Biochemist: An arginine sits in a loop of our target, a HTH LytTR-type domain-containing protein from Paenibacillus, and the starting minibinder meets it with acidic side chains.

The target: MQQYLSVTKDIEGESGIVSLDGKDIIFLEWSGRLARLLVHTLDHTYYTMGTMKYWTTVLNNSDYRFEIVDRNNAVNVDRIKRLDPILCKAYFEDNLNKNSKYCTMAINRYRKLEREIVTSNPSIIVT

The starting binder: DDYIKELIKRFNKLQEDADDLLNDEDADVDDFVDNAEYLLKLLSELKKAAKESDSKSPYHKKILTLYKKITTNATTNLAIIISIKRSQ

Structure prediction before any mutation:
């Protein structure tokens, strides 16, 4: 069963409602400057209201696996393709370029996540 | 260059992470040890980047300024670790 979120393509909602498939979300980011929850996919950033904790709870009760990894970020664990142990970043593509999206983490959360992911999914590249 | 810029950004985030741990009721000594170990790792990477940088690079002065900030922040992190051990 696919589960969809109602989001917008812009901060002020001028784009109207966009139905976003939860499986396409790579990470959530709270922006204090914008007072919005940013909903990241590979190709776009969408916007909604509500807290990161609320939406992480919603998604995890909808059979997704999101982890809060610092004050502003929650990552979709099943979408991670690469980890950077020097800068504590998760990437969501195999072939990276300068525009590739990434999610940053606190070091203690990174280490916990790395242990869990490497054990459960050995295809993930740690570089 | 881009790597040095990323190291500086990550260092600033490490300071935010340390502040968050001080306010985290569930934080333990291992969380602060992780931060301290990571600070040393970032210092090593920045020292390497400084040795490889051209003295004419616009980032050379920025690297030197960051070393001064790192020394101050290392003292702060040590004080945090000592404070936690005393509360146990």
């Amino acid at each position: 069963m696919q589960q969809y979120l109602s989001v917008t393509k812009d901060i002020e909602g001028e784009s109207g409602i966009v139905s976003l498939d939860g499986k396409d979300i790579i990470f959530l980011e709270w922006s204090g400057r914008l007072a919005r929850l940013l909903v990241h996919t590979l190709d776009h950033t969408y916007y909604t209201m509500g807290t990161m904790k609320y939406w992480t709870t919603v998604l995890n009760n909808s059979d997704y696996r999101f982890e809060i990894v610092d004050r502003n970020n929650a990552v979709n664990v099943d979408r991670i393709k690469r980890l950077d142990p020097i800068l504590c970043k998760a990437y969501f593509e195999d072939n990276l370029n300068k525009n590739s999206k990434y999610c940053t983490m606190a070091i203690n959360r990174y280490r916990k996540l790395e242990r869990e992911i490497v054990t459960s999914n050995p295809s993930i590249i740690v570089t | 260059d881009d790597y040095i810029k990323e190291l500086i950004k990550r260092f600033n985030k490490l300071q935010e992470d340390a502040d968050d741990l001080l306010n985290d009721e569930d934080a333990d000594v291992d969380d602060f040890v992780d931060n301290a170990e990571y600070l040393l790792k970032l210092l090593s990477e920045l020292k390497k980047a400084a040795k490889e940088s051209d003295s004419k690079s616009p980032y050379h002065k920025k690297i030197l300024t960051l070393y001064k900030k790192i020394t101050t922040n290392a003292t702060t992190n040590l004080a945090i670790i000592i404070s936690i051990k005393r509360s146990q």

What does the site look like?

Structural biologist: That arginine is the target's R71, beside D70 and N72. The site also includes the stretch from P85 to K89 and another from T104 to R111. The binder uses its first two helices. Every structure here is computed, and every effect reflects a model's assessment of the interface, with nothing measured.

Biochemist: What does D20->E do to the starting binder?

Structural biologist: Computed binding goes down. In helix 1, D20 lies against the target's R71 and forms a salt bridge with it. Glutamate keeps the bridge but loses the packing, so the extra length probably fits less snugly. The starting design remains the current lead.

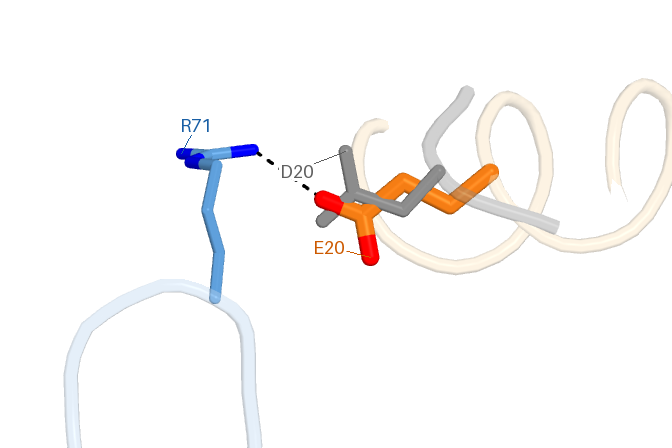
D20->E beside the target's R71, with the old side chain gray, the new one orange and target residues blue. Only one of the repeated predictions is pictured each time, with dashes for its possible hydrogen bonds; the text goes by what most predictions agree on, which may be fewer bonds.

Biochemist: And R10->F + K13->Y + Y38->T + K41->H?

Structural biologist: Predicted affinity is higher, and this becomes the current lead. In helix 1, F10 gives up arginine's hydrogen bonds to the target backbone and rests against the target's L87 and C88, a suitable surface for a nonpolar ring. Y13 replaces lysine's salt bridge to the target's D70 with hydrogen bonds to D70 and N72.

In helix 2, the smaller T38 leaves the target's I86 and C88 and hydrogen-bonds to the backbone of I107. H41 retains lysine's bond to the target backbone at P85, adds one at I86 and touches I107. The pose shifts too: the target's R71 exchanges the binder's D20 for D17 and L21. No single mutation can take the credit.

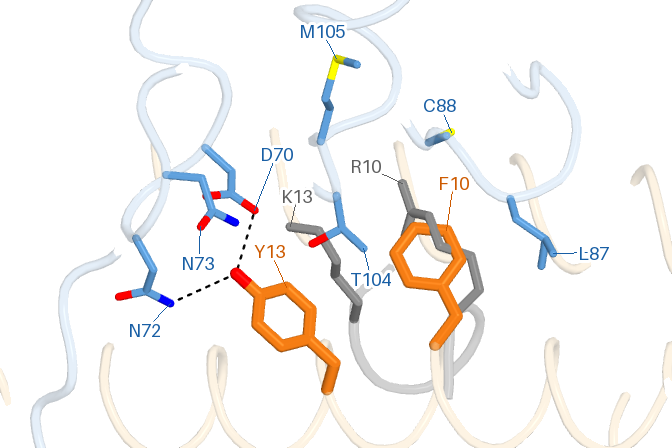
R10->F and K13->Y among the target's D70, N72, L87, C88, T104 and M105.

Biochemist: What about D17->S + E45->R?

Structural biologist: Computed binding drops sharply, and the model cannot place the binder reliably. In the current lead, D17 pairs with the target's R71 and hydrogen-bonds to N72, while E45 in helix 2 touches the target's I86. Serine cannot make that salt bridge, and arginine reverses the charge at 45. Either could be responsible.

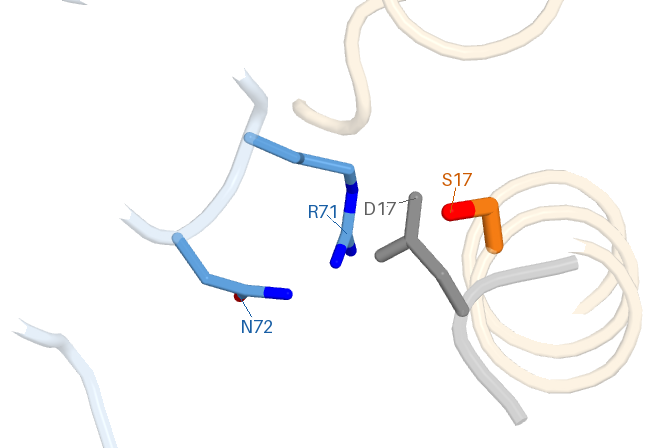
D17->S, overlaid on the lead's pose, near the target's R71 and N72.

Biochemist: How does D17->N + D34->Y fare?

Structural biologist: It is predicted to destabilize the complex severely, leaving no trustworthy pose. D34, in helix 2, contacts the target's A106 and forms a salt bridge with R109. Both mutations remove a charge facing a target arginine, which may explain the loss, though tyrosine's bulk could matter too.

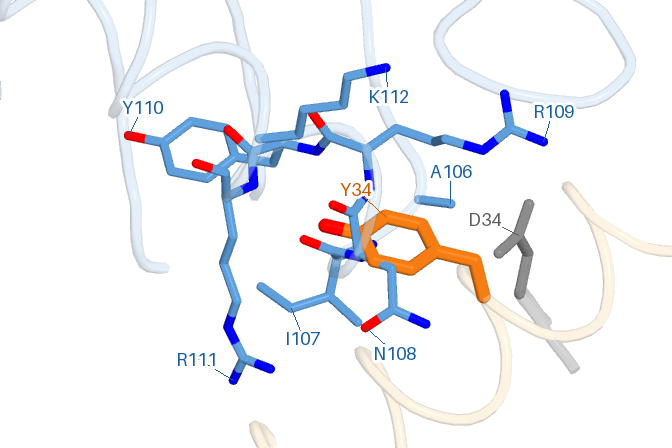
D34->Y, overlaid on the lead's pose, beside the target's A106 to K112.

Biochemist: What happens with N77->I?

Structural biologist: Computed binding goes up, so it joins the current lead. The binder's position 77, in helix 3, has no lasting target contact with either side chain. A salt bridge appears between the binder's D31 and the target's R71. Isoleucine might steady the helical bundle, but the contacts at 77 offer no explanation.

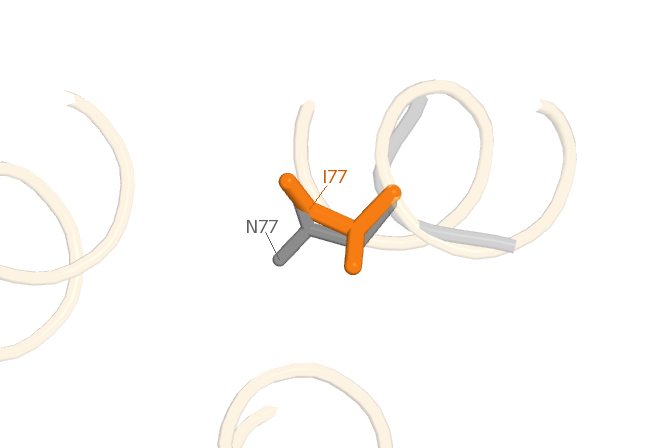
N77->I in the binder, with no target residue near enough to draw.

Biochemist: And E37->D?

Structural biologist: Predicted affinity is essentially unchanged. E37 in helix 2 hydrogen-bonds to the target's N108. The shorter aspartate keeps that bond and also nestles against N108, and the binder's D34 gains a bond to the same residue. These additions bring no clear benefit, so the current lead keeps E37.

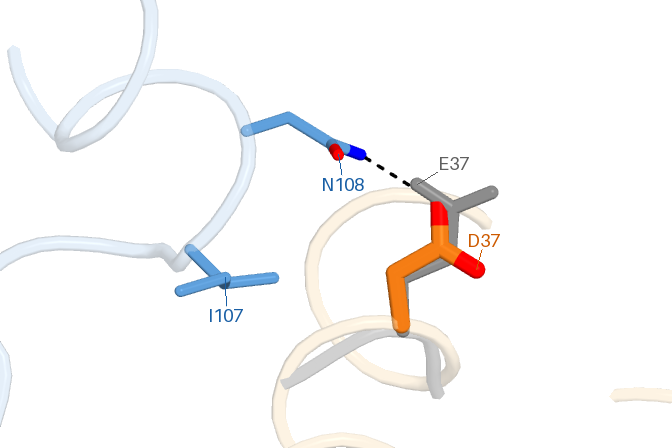
E37->D beside the target's I107 and N108.

Biochemist: What about E37->D + E45->V?

Structural biologist: The pair is predicted to stabilize the complex, and both are carried forward. D37 and D34 engage the target's N108 as in the previous step, while V45 takes over glutamate's contact with the target's I86. Since D37 alone is neutral, valine appears to make the difference, at least alongside D37. A nonpolar side chain plausibly suits isoleucine better than a carboxylate does.

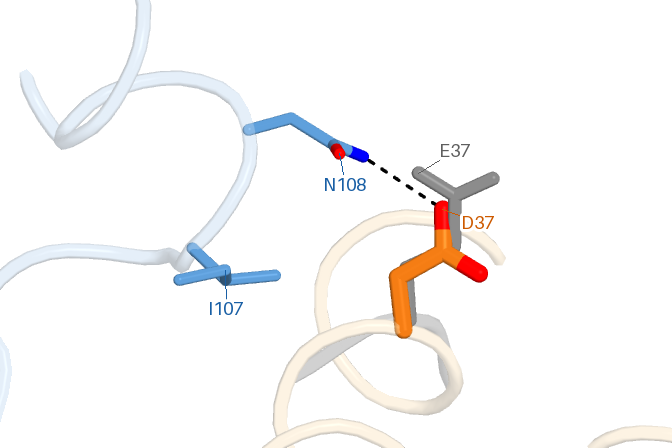
E37->D, from the paired mutation, with the target's I107 and N108.

Biochemist: How does Y13->M + D24->L compare?

Structural biologist: Computed binding goes down, and the current lead stands. Methionine maintains tyrosine's contact with the target's T104 but has no hydroxyl to bond with D70 and N72. In the binder's loop, D24 has a salt bridge to the target's R71, which leucine only grazes. The binder's D31 also loses its bridge to R71, and D34 its bond to N108. The lost polar contacts are a likely cause, though I cannot apportion the effect.

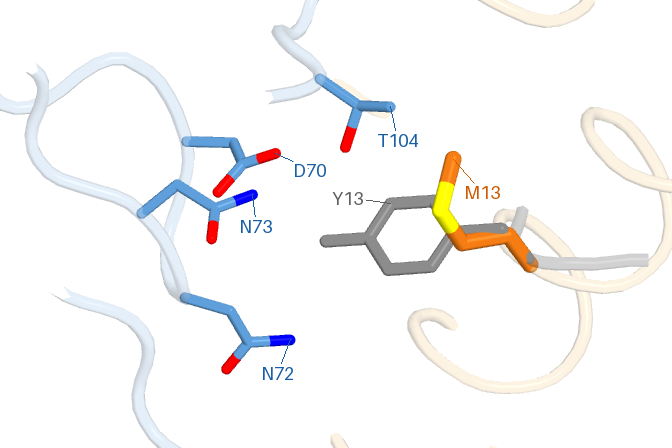
Y13->M near the target's D70, N72, N73 and T104.

Biochemist: What does Y3->V + L7->N + D34->S + V45->F do?

Structural biologist: Predicted affinity is far lower, with no dependable binding geometry. In the current lead, Y3 and V45 contact the target's I86, and L7 in helix 1 contacts L87. This step changes the size or polarity of each. Serine also removes the charge that D34 presents to the target's R109, so several explanations compete.

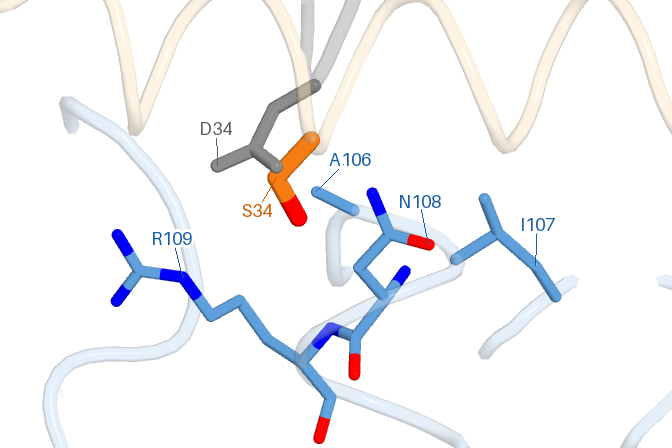
D34->S, overlaid on the lead's pose, beside the target's A106 to R109.

Biochemist: And Y3->F + Y13->E?

Structural biologist: Computed binding falls steeply, and the binder's placement becomes uncertain. Phenylalanine preserves the ring that meets the target's I86. Glutamate at 13, however, removes tyrosine's ring and hydroxyl and would bring a negative charge near the target's D70. I suspect that mutation more, but this step does not isolate it.

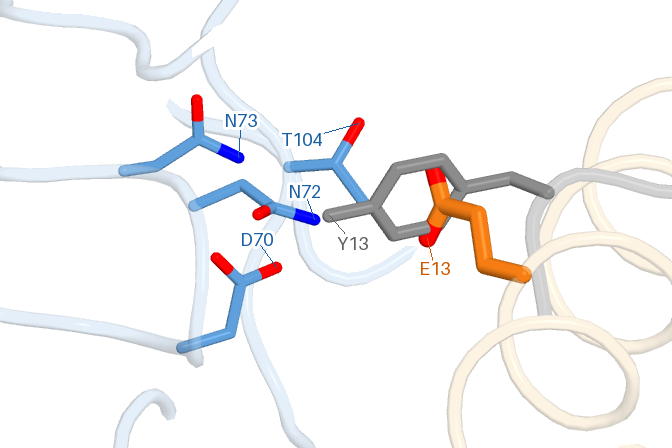
Y13->E, overlaid on the lead's pose, near the target's D70, N72 and T104.

Biochemist: What about L7->Y + F10->Q?

Structural biologist: These are predicted to destabilize the complex greatly, and no convincing pose emerges. L7 and F10 together cover the target's L87, with F10 also reaching C88 and T104. Tyrosine may crowd the space at 7, while polar glutamine probably replaces the ring at 10 poorly.

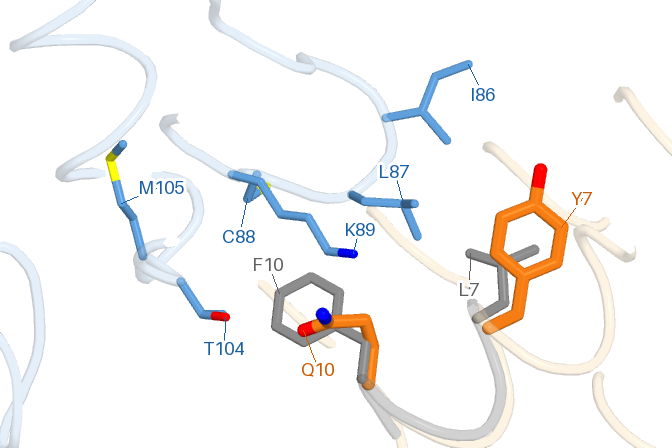
L7->Y and F10->Q, overlaid on the lead's pose, by the target's I86 to K89, T104 and M105.

Biochemist: How about Y13->A + D34->N?

Structural biologist: Predicted affinity is much lower, and the model settles on no clear arrangement. Alanine is too short to reach the target's D70 and N72 as tyrosine does. Asparagine keeps aspartate's shape but cannot form its salt bridge with the target's R109. Either loss could matter, and neither mutation is kept.

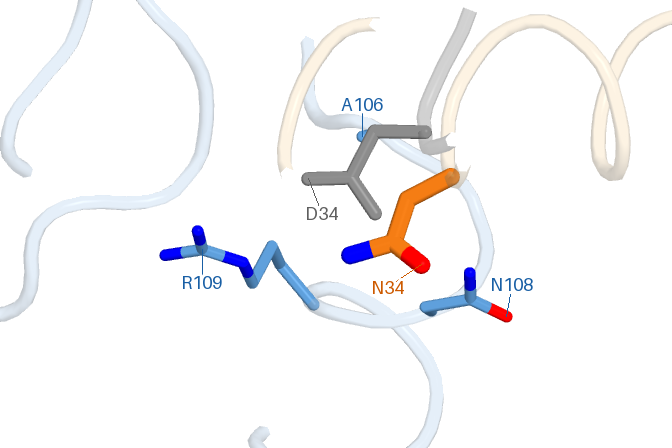
D34->N, overlaid on the lead's pose, near the target's A106, N108 and R109.

Biochemist: What happens with Y3->L + D24->M?

Structural biologist: Computed binding goes up, and both enter the current lead. Yet L3, early in helix 1, only brushes the target's I86, where tyrosine sat firmly. M24 hardly reaches the target's R71, and the salt bridges from the binder's D24 and D31 are gone. The contacts do not explain the gain. It does suggest those bridges are dispensable, pointing toward position 13 as the trouble in Y13->M + D24->L.

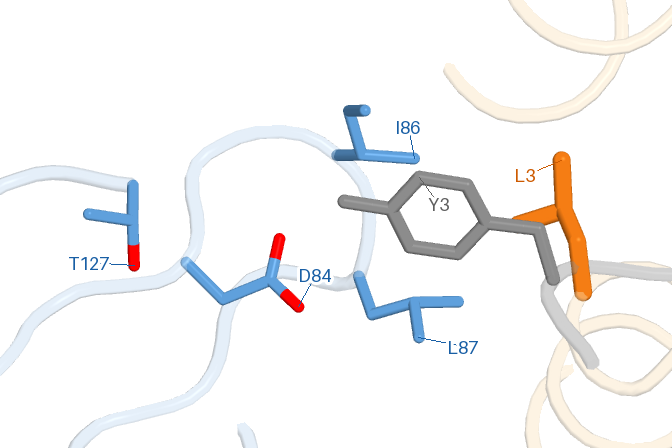
Y3->L near the target's D84, I86, L87 and T127.

Biochemist: And Y13->I + D31->S?

Structural biologist: A large drop in computed binding follows, with no reliable pose. Isoleucine's side chain cannot supply tyrosine's hydrogen bonds to the target's D70 and N72. Serine shortens D31, which lies in helix 2 against the target's R71. The result fits a need for tyrosine at 13, although the serine may contribute.

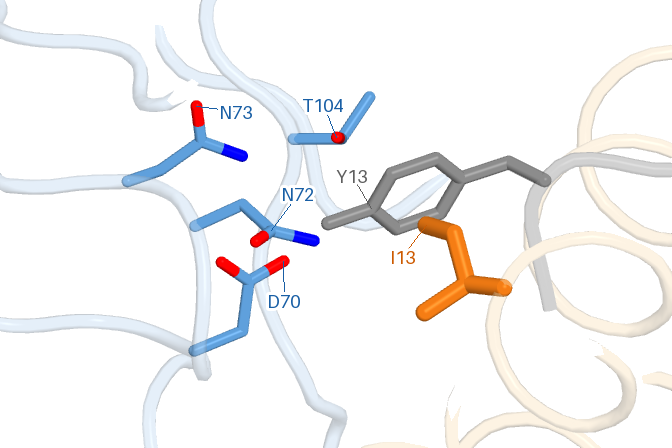
Y13->I, overlaid on the lead's pose, near the target's D70, N72 and T104.

Biochemist: What does E6->I + D17->N + D20->E + L21->I give?

Structural biologist: Far lower predicted affinity, and no credible placement. All lie in helix 1. E6 touches the target's L87 and forms a salt bridge with K89, which isoleucine cannot do. In the current lead, D17 and D20 both pair with the target's R71, and L21 leans against it. Neutralizing one and reshaping the others probably disturbs that cluster, but the individual effects are unresolved.

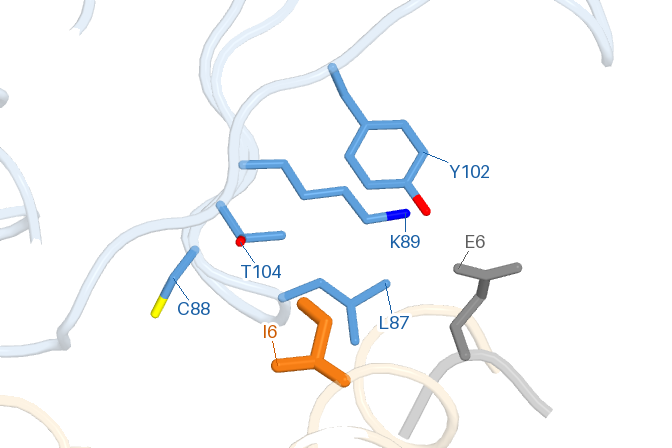
E6->I, overlaid on the lead's pose, near the target's L87, C88 and K89.

Biochemist: How does E6->R + F10->Y do?

Structural biologist: It is predicted to destabilize the complex, so the current lead stays. Y10 keeps phenylalanine's contacts with the target's L87 and C88, adds T104 and hydrogen-bonds to the backbone of M105. The binder's Y13 also gains contact with T104. R6 still touches the target's L87 but loses the salt bridge to K89, putting like charges close together. That may outweigh the additions, though tyrosine at 10 is not tested alone.

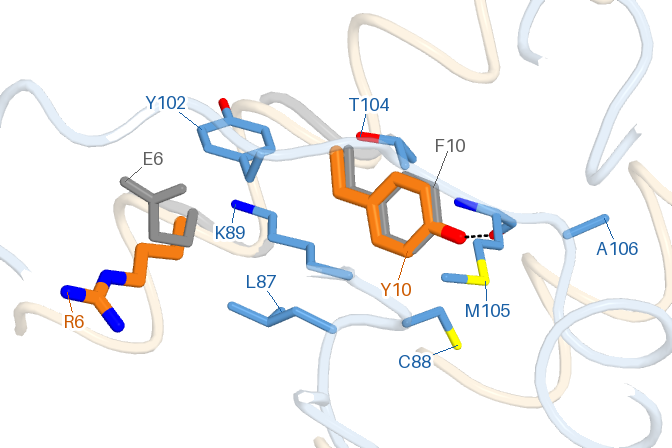
E6->R and F10->Y near the target's L87, C88, K89, T104 and M105.

Biochemist: And F10->R + Y13->K + M24->D + H41->K?

Structural biologist: Computed binding goes down heavily, and the pose is no longer well defined. These restore starting residues, removing F10's ring from the target's L87 and C88, Y13's hydroxyl from D70 and N72, and H41's ring from P85, I86 and I107. M24 has little contact to lose. The original side chains may not suit the shifted pose and the other retained mutations.

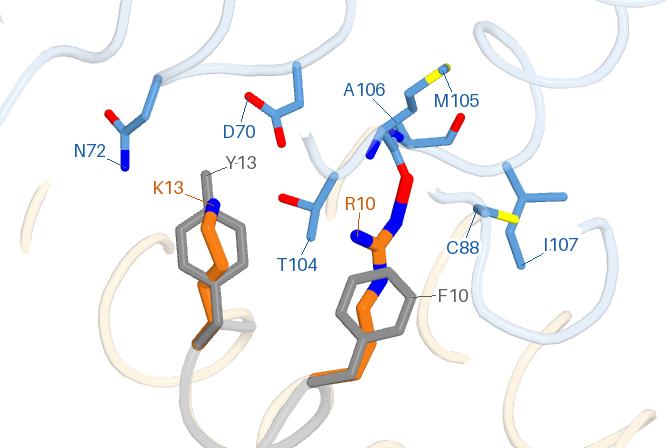
F10->R and Y13->K, overlaid on the lead's pose, near the target's D70, N72, C88 and T104 to I107.

Biochemist: Which design is best overall?

Structural biologist: The current lead, carrying Y3->L + R10->F + K13->Y + D24->M + E37->D + Y38->T + K41->H + E45->V + N77->I. Its predicted affinity is far higher than the starting binder's, and its interface is modelled with confidence.

Its sequence: DDLIKELIKFFNYLQEDADDLLNMEDADVDDFVDNADTLLHLLSVLKKAAKESDSKSPYHKKILTLYKKITTNATTILAIIISIKRSQ

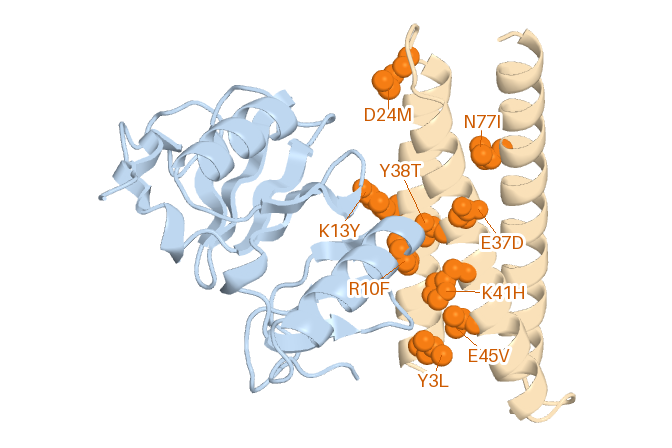
The whole final complex, with the target pale blue, the binder pale orange and side chains that differ from the start as orange spheres.

Biochemist: So what does this target want from a binder?

Structural biologist: The predictions favor nonpolar side chains over the target's I86, L87 and C88, supplied by the binder's L7, F10 and V45. They favor tyrosine at 13, bonding to the target's D70 and N72, and they support T38 and H41, which bond to exposed target backbone and contact I107.

Acidic residues should face the target's positive charges: E6 at K89, D17 and D20 at R71, and D34 at R109. The binder's L21 and D31 also lie against R71, while either acid at 37 serves the target's N108. Positions 3, 24 and 77 belong to favored designs despite little direct contact in the end.

The predictions argue against replacing Y13, neutralizing D17 or D34, reversing the charge at 6, lengthening D20, or putting polar side chains at 7 and 10. Most of those warnings come from combined mutations, so they are less certain for any one position.